The target is a DUF3969 family protein from Pseudomonas.

Target sequence: RVVKINLSPFLTLSNNRVTDGGWEMRLCYGIEASQAEGFLSIFVLGVLWSLKKGFINIEDAEGFIFKPATSKVVRDEFGFEELALLIDAGCELEDVKSLVFDKLDENIDTLIERVSHIVSAKTDGRGLIDKNIFLVNDGGE

Starting nanobody, numbered sequentially along the chain: QLQLVESGGGLVQAGGSMRLSCAASRNVELYLVGWHRQAPGKQRELVAKILLSAAEYADSVKGRFTISRDNTKNTVYLQMNSLKVEDTAVYYCAAKVPRGEDAYWGQGTQVTVSS

All structures and outcomes here are computed rather than measured, so every statement about binding is a prediction drawn from a modeled interface.

The first design makes the edit P98F in the binder's CDR3, where Pro98 rests against the target's Asp88 and Glu92. The edit is predicted to be very harmful. No reliable binding pose emerges, so there are no new contacts to inspect. A phenyl ring is probably too large for a position this close to the target helix.

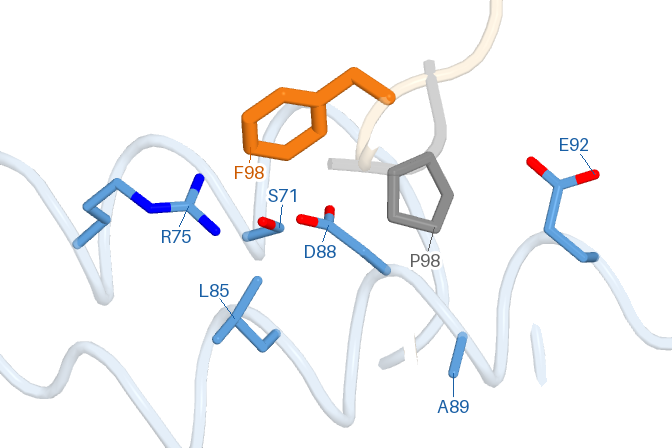
P98F beside target Leu85, Asp88, Ala89 and Glu92, with the old side chain in gray, the new one in orange and target residues in blue. The close-ups each come from a single predicted structure, whose polar contacts are dashed; only those that persist from model to model count as bonds in the text.

L30E changes a CDR1 leucine that nestles among the target's Leu85, Leu86, Ala89 and Arg114. Compared with the starting nanobody, this is predicted to be very harmful, and the binder cannot be placed with confidence. Although target Arg114 offers a positive charge, the rest of the patch is nonpolar, and burying a carboxylate there likely costs more than a salt bridge could repay.

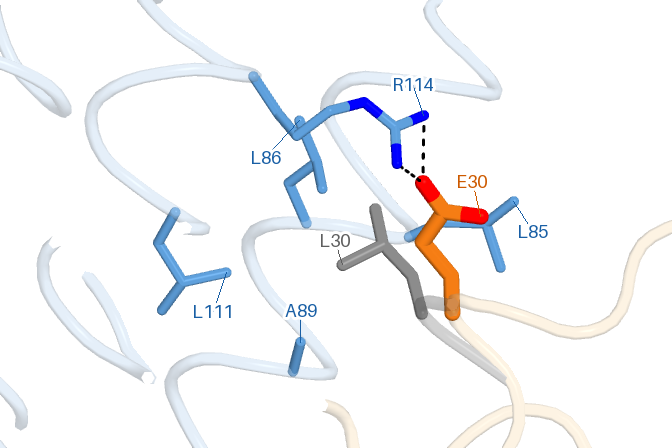
L30E among target Leu85, Leu86, Ala89, Leu111 and Arg114.

L30F gives the same leucine's place on that patch to an aromatic residue. The prediction is again very harmful, with no dependable pose. Taken with the glutamate result, this suggests that hydrophobicity alone is not enough: the site seems to suit leucine's branched shape better than a broad, flat ring.

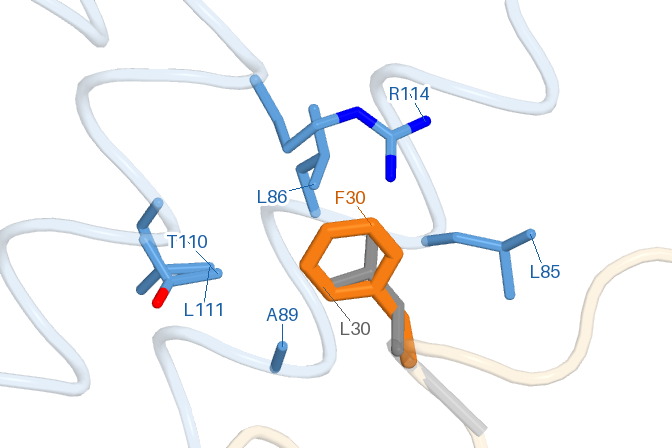
L30F with target Leu85, Leu86, Ala89, Thr110, Leu111 and Arg114.

In CDR3, V97S replaces a valine that lies against the target's Leu85 and Asp88. This edit is predicted to be helpful, and the design becomes the running best. Ser97 hydrogen bonds to target Arg75 and Asp88, so a small hydroxyl probably serves these charged neighbors better than methyl groups do. Elsewhere, binder Leu52 reaches target Val96 and binder Ser53 reaches target Lys103. Less favorably, binder Glu56 approaches the like-charged target Asp95, and binder Pro98 and Arg99 lose their packing against target Glu92.

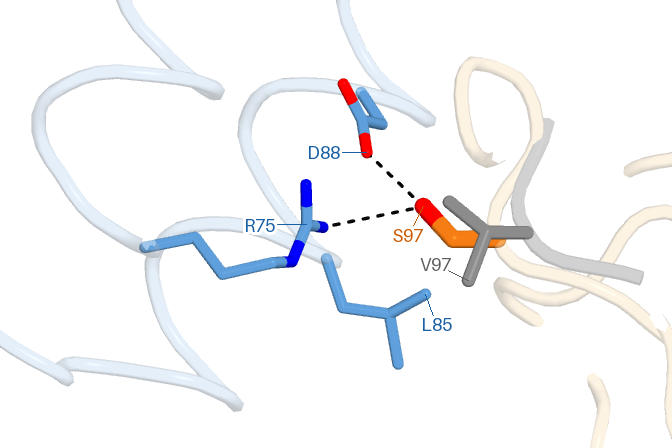
V97S next to target Arg75, Leu85 and Asp88.

S97P puts proline in place of the new serine, the hydrogen-bonding partner of target Arg75 and Asp88. It is predicted to be very harmful, and Ser97 stays. The model finds no convincing complex. Proline has neither a hydroxyl nor a backbone NH, and directly before binder Pro98 it may also force the loop into an unsuitable shape.

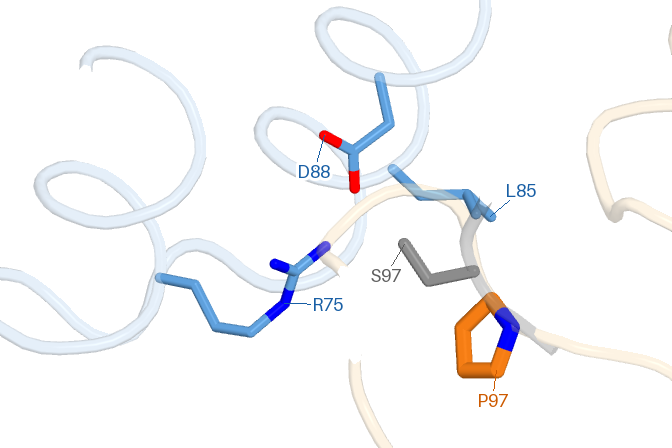
S97P laid onto the earlier design's pose, with target Arg75, Leu85 and Asp88.

The next design carries L51Y in CDR2, where Leu51 leans on the target's Glu92. Against the running best, tyrosine is predicted to be very harmful. The pose becomes uncertain, plausibly because the long, rigid ring cannot fit where leucine meets the helix.

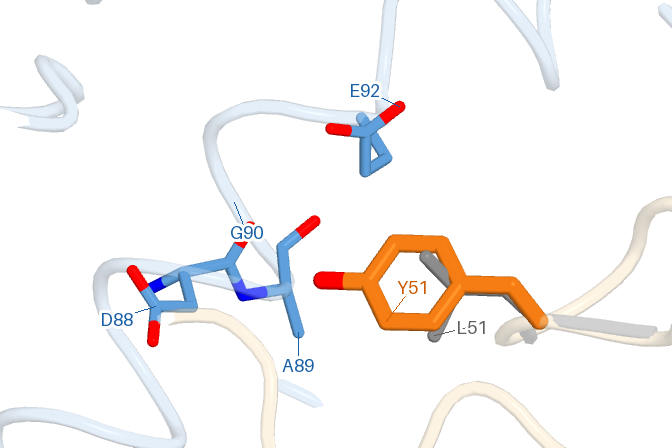
L51Y superposed on the earlier design's pose, near target Asp88, Ala89, Gly90 and Glu92.

One position along, L52F alters a leucine that touches the target's Val96 and Asn107. This too is predicted to be very harmful, leaving no trustworthy pose. Phenylalanine keeps the position nonpolar, so its greater bulk or different shape is the likelier problem.

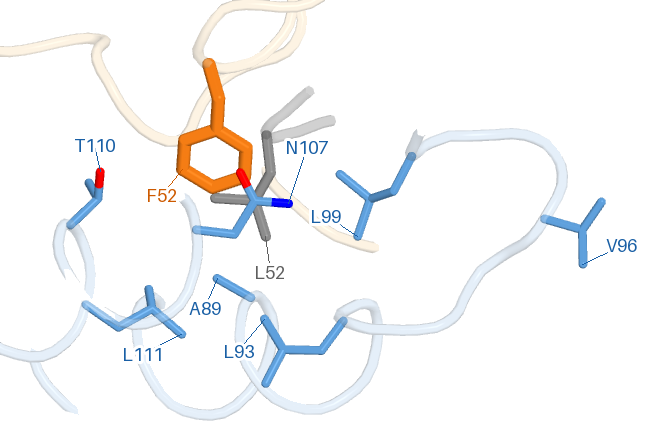
L52F amid target Ala89, Leu93, Val96, Asn107 and Thr110.

D102E lengthens an acidic CDR3 residue that has no lasting contact with the target. The edit is predicted to be harmless, leaving the design about level with the running best, and it is not carried forward. Glu102 makes no steady contact either. An extra methylene with the same charge presumably matters little away from the interface.

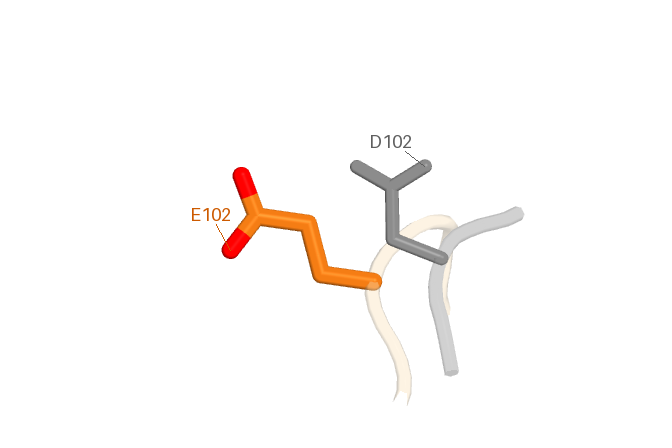
D102E on the binder, with no target residue close enough to be drawn.

L51N swaps the CDR2 leucine beside target Glu92 for a polar residue of similar size. The swap is predicted to be very harmful, and the binder has no well-defined placement. An amide could in principle hydrogen bond to glutamate, but the results for asparagine and tyrosine together suggest that this position depends on aliphatic packing of moderate size.

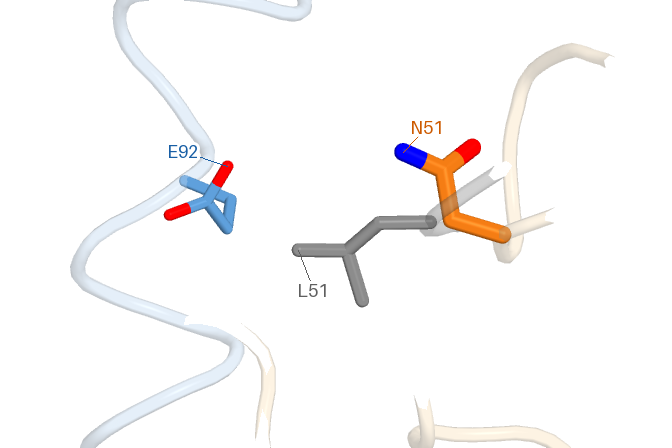
L51N opposite target Glu92.

P98A edits the CDR3 proline, which in the running best rests on target Asp88. Alanine is predicted to be very helpful, and V97S+P98A becomes the running best. Ala98 itself only grazes target Asp88 and Glu92, but binder Arg99 gains a backbone hydrogen bond to target Asp88, and binder Leu51 now meets target Ala89. The benefit therefore seems indirect. Removing the proline ring may let the loop settle against the helix, provided the replacement is small, as phenylalanine is not.

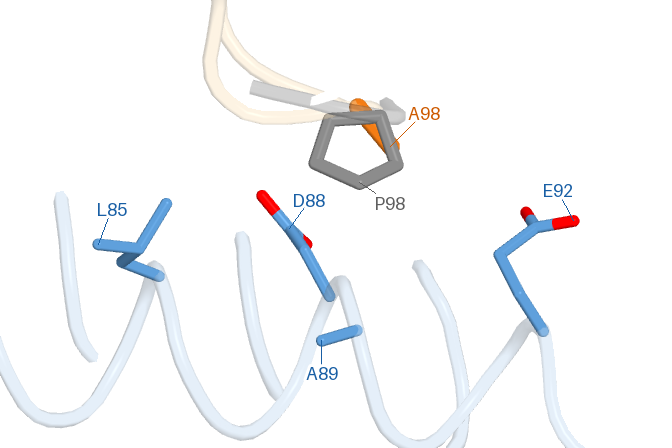
P98A alongside target Leu85, Asp88, Ala89 and Glu92.

On this background, S97I exchanges the serine that bonds to target Arg75 and Asp88 for isoleucine. The exchange is predicted to be very harmful. No credible pose results, likely because a larger, branched hydrocarbon crowds the two charged side chains and can hydrogen bond to neither.

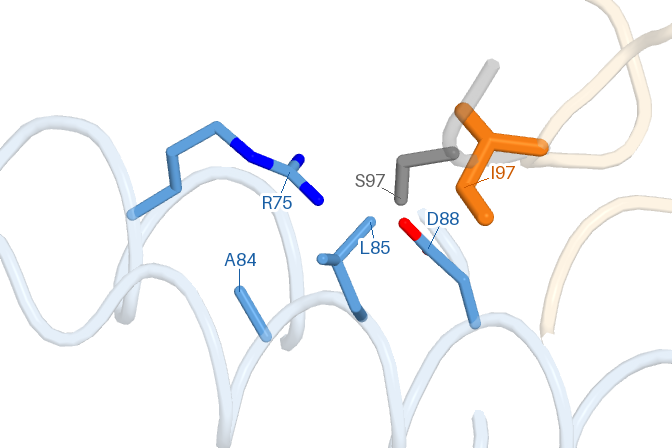
S97I near target Arg75, Ala84, Leu85 and Asp88.

R99K changes a CDR3 arginine that lies against the target's Pro68 and Asp88, forms a backbone hydrogen bond with Asp88 and makes a salt bridge with Glu92. Predicted to be helpful, the edit joins the running best, now V97S+P98A+R99K. Lys99 keeps all of these interactions, while binder Ala98 sits more firmly on target Asp88 and binder Glu56 touches target Leu99. The contacts of Lys99 itself do not explain the gain, though its slimmer tip may let nearby residues fit more closely.

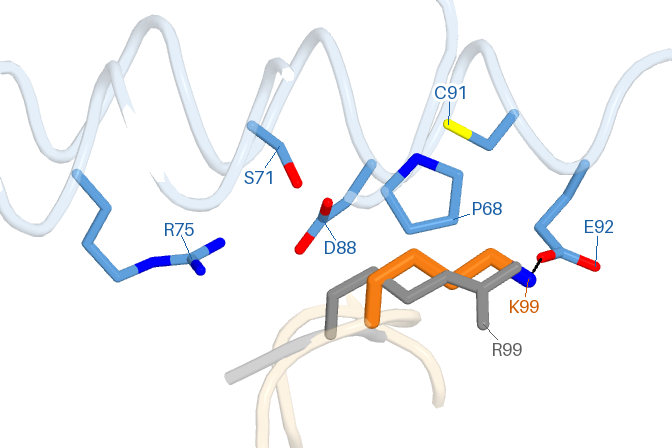
R99K with target Pro68, Ser71, Arg75, Asp88, Cys91 and Glu92.

In CDR1, E29Y replaces a glutamate that pairs with target Arg114 in the starting complex but lies against target Thr110 in the running best. The edit is predicted to be very harmful, and the complex is no longer modeled reliably. The cause could be the bulk of the ring or the loss of negative charge near target Arg114, and this design cannot separate the two.

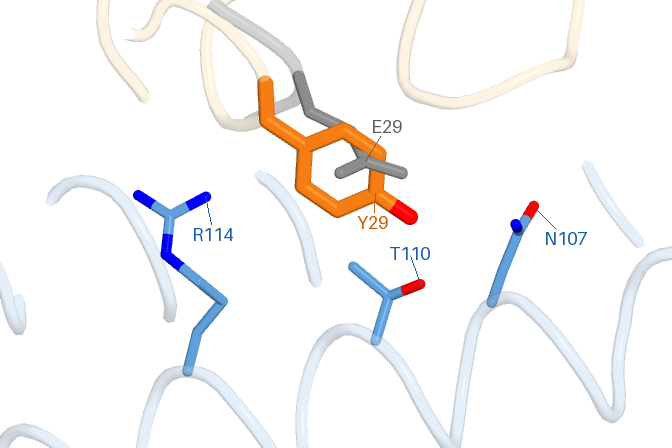
E29Y laid onto the earlier design's pose, beside target Asn107, Thr110 and Arg114.

Y31V shortens the CDR1 tyrosine that rests on the target's Leu85. Valine here is predicted to be very harmful, giving no clear pose. It is probably too short to cover that leucine as the aromatic ring does, although the tyrosine may also help shape the binder's own loops.

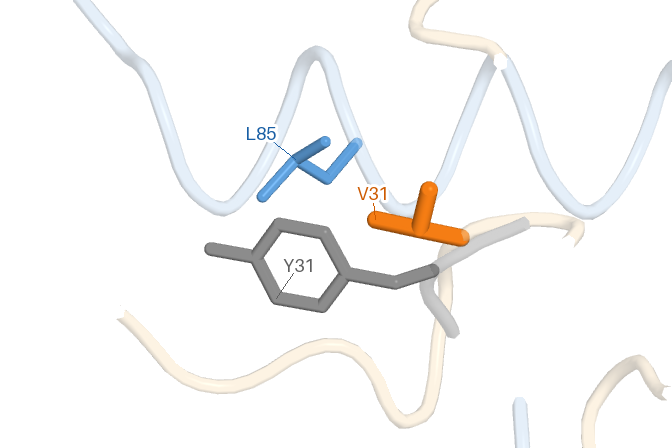
Y31V next to target Leu85.

S53G removes the side chain of a CDR2 serine that touches target Lys103 and holds target Asn107 through both side-chain and backbone hydrogen bonds. The removal is predicted to be very harmful. Gly53 only brushes the target's Val100, Lys103 and Asn107. Binder Leu52 also loses target Val96, and binder Lys99 loses its backbone bond to target Asp88, while a regained salt bridge from binder Glu29 to target Arg114 fails to compensate. The serine's hydrogen bonds appear to steady the interface well beyond their own site.

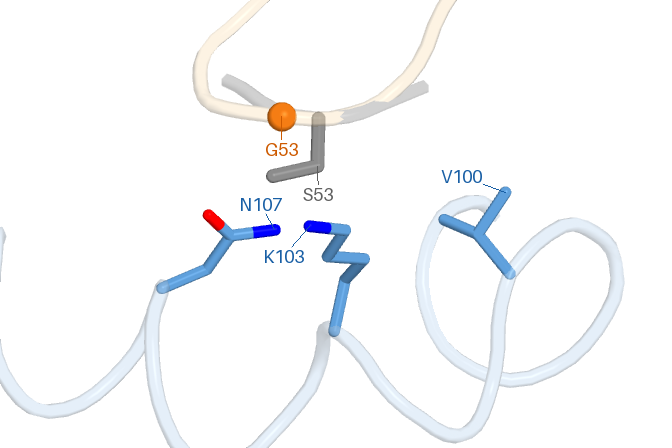
S53G facing target Val100, Lys103 and Asn107.

L52V trims the CDR2 leucine that now spans the target's Ala89, Val96 and Asn107. The edit is predicted to be harmful, though less severely than phenylalanine at this position, and Leu52 stays. Val52 touches target Asn107 and Thr110 but misses the two nonpolar partners. Binder Ser53 gains a hydrogen bond to target Glu106 while losing its contact with target Lys103 and its backbone bond to target Asn107. In CDR1, Glu29 pairs with target Arg114, but Leu30 slips off target Ala89. Leucine seems to have the reach this site needs without an aromatic ring's bulk.

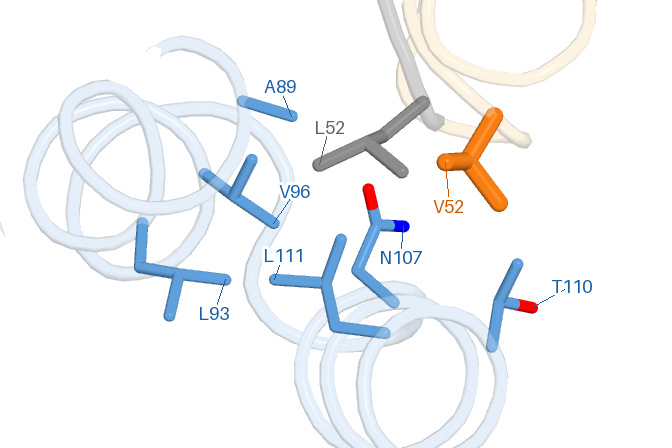
L52V among target Ala89, Leu93, Val96, Asn107 and Thr110.

S53I places isoleucine where binder Ser53 meets target Lys103 and hydrogen bonds to target Asn107. This is predicted to be very harmful, and no settled pose is found. Since glycine and isoleucine both fare badly despite their very different sizes, the missing hydroxyl is the simplest shared explanation.

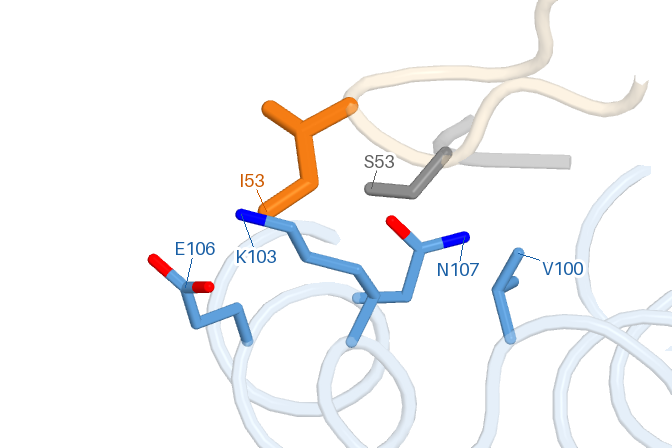
S53I with target Val100, Lys103, Glu106 and Asn107.

S97V restores the starting valine in place of the serine bonded to target Arg75 and Asp88, this time with binder Ala98 and Lys99 present. The reversal is predicted to be very harmful. Val97 again lies against target Leu85 and Asp88, without the hydrogen bonds. Binder Lys99 loses both its packing and its backbone bond to target Asp88, and binder Leu51 loses target Ala89. The contacts that arrive with P98A thus seem to depend on Ser97.

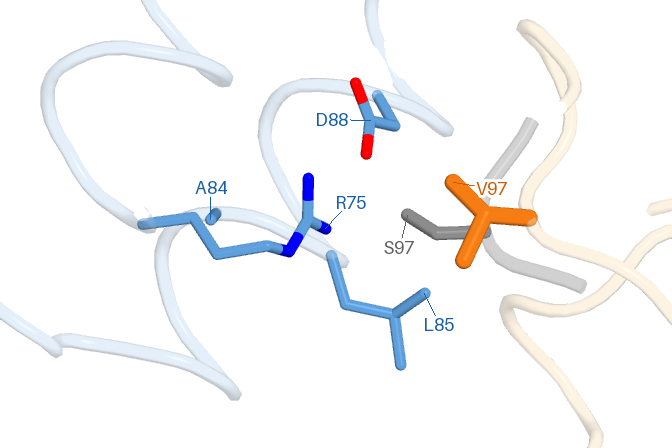
S97V beside target Arg75, Ala84, Leu85 and Asp88.

The best design overall is V97S+P98A+R99K. It is predicted to bind far better than the starting nanobody, and its interface is modeled with confidence.

Final sequence: QLQLVESGGGLVQAGGSMRLSCAASRNVELYLVGWHRQAPGKQRELVAKILLSAAEYADSVKGRFTISRDNTKNTVYLQMNSLKVEDTAVYYCAAKSAKGEDAYWGQGTQVTVSS

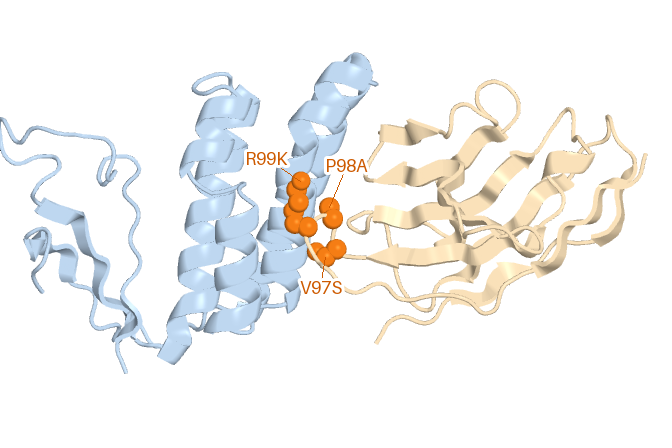
The whole final complex, with the target in pale blue, the binder in pale orange and the side chains changed by V97S+P98A+R99K as orange spheres.

Against this largely helical site, the predictions favor a CDR3 that fits closely around target Asp88. That means a small hydrogen-bonding serine at binder position 97 for target Arg75 and Asp88, a small alanine at 98, and a positive charge at 99 for target Glu92, with lysine preferred to arginine. In CDR1, they favor Leu30 on the patch formed by target Leu85, Leu86 and Ala89, Tyr31 over target Leu85, and glutamate rather than tyrosine at 29. In CDR2, they favor Leu51 against target Ala89 and Glu92, Leu52 reaching target Ala89 and Val96, and the hydroxyl of Ser53 for target Asn107.

The predictions argue against aromatic rings at binder positions 30, 51, 52 and 98, charged or polar replacements for Leu30 and Leu51, shorter side chains at 31 and 52, and loss of the serine at 53 or 97. Binder position 102, away from the contact surface, accepts either acidic residue.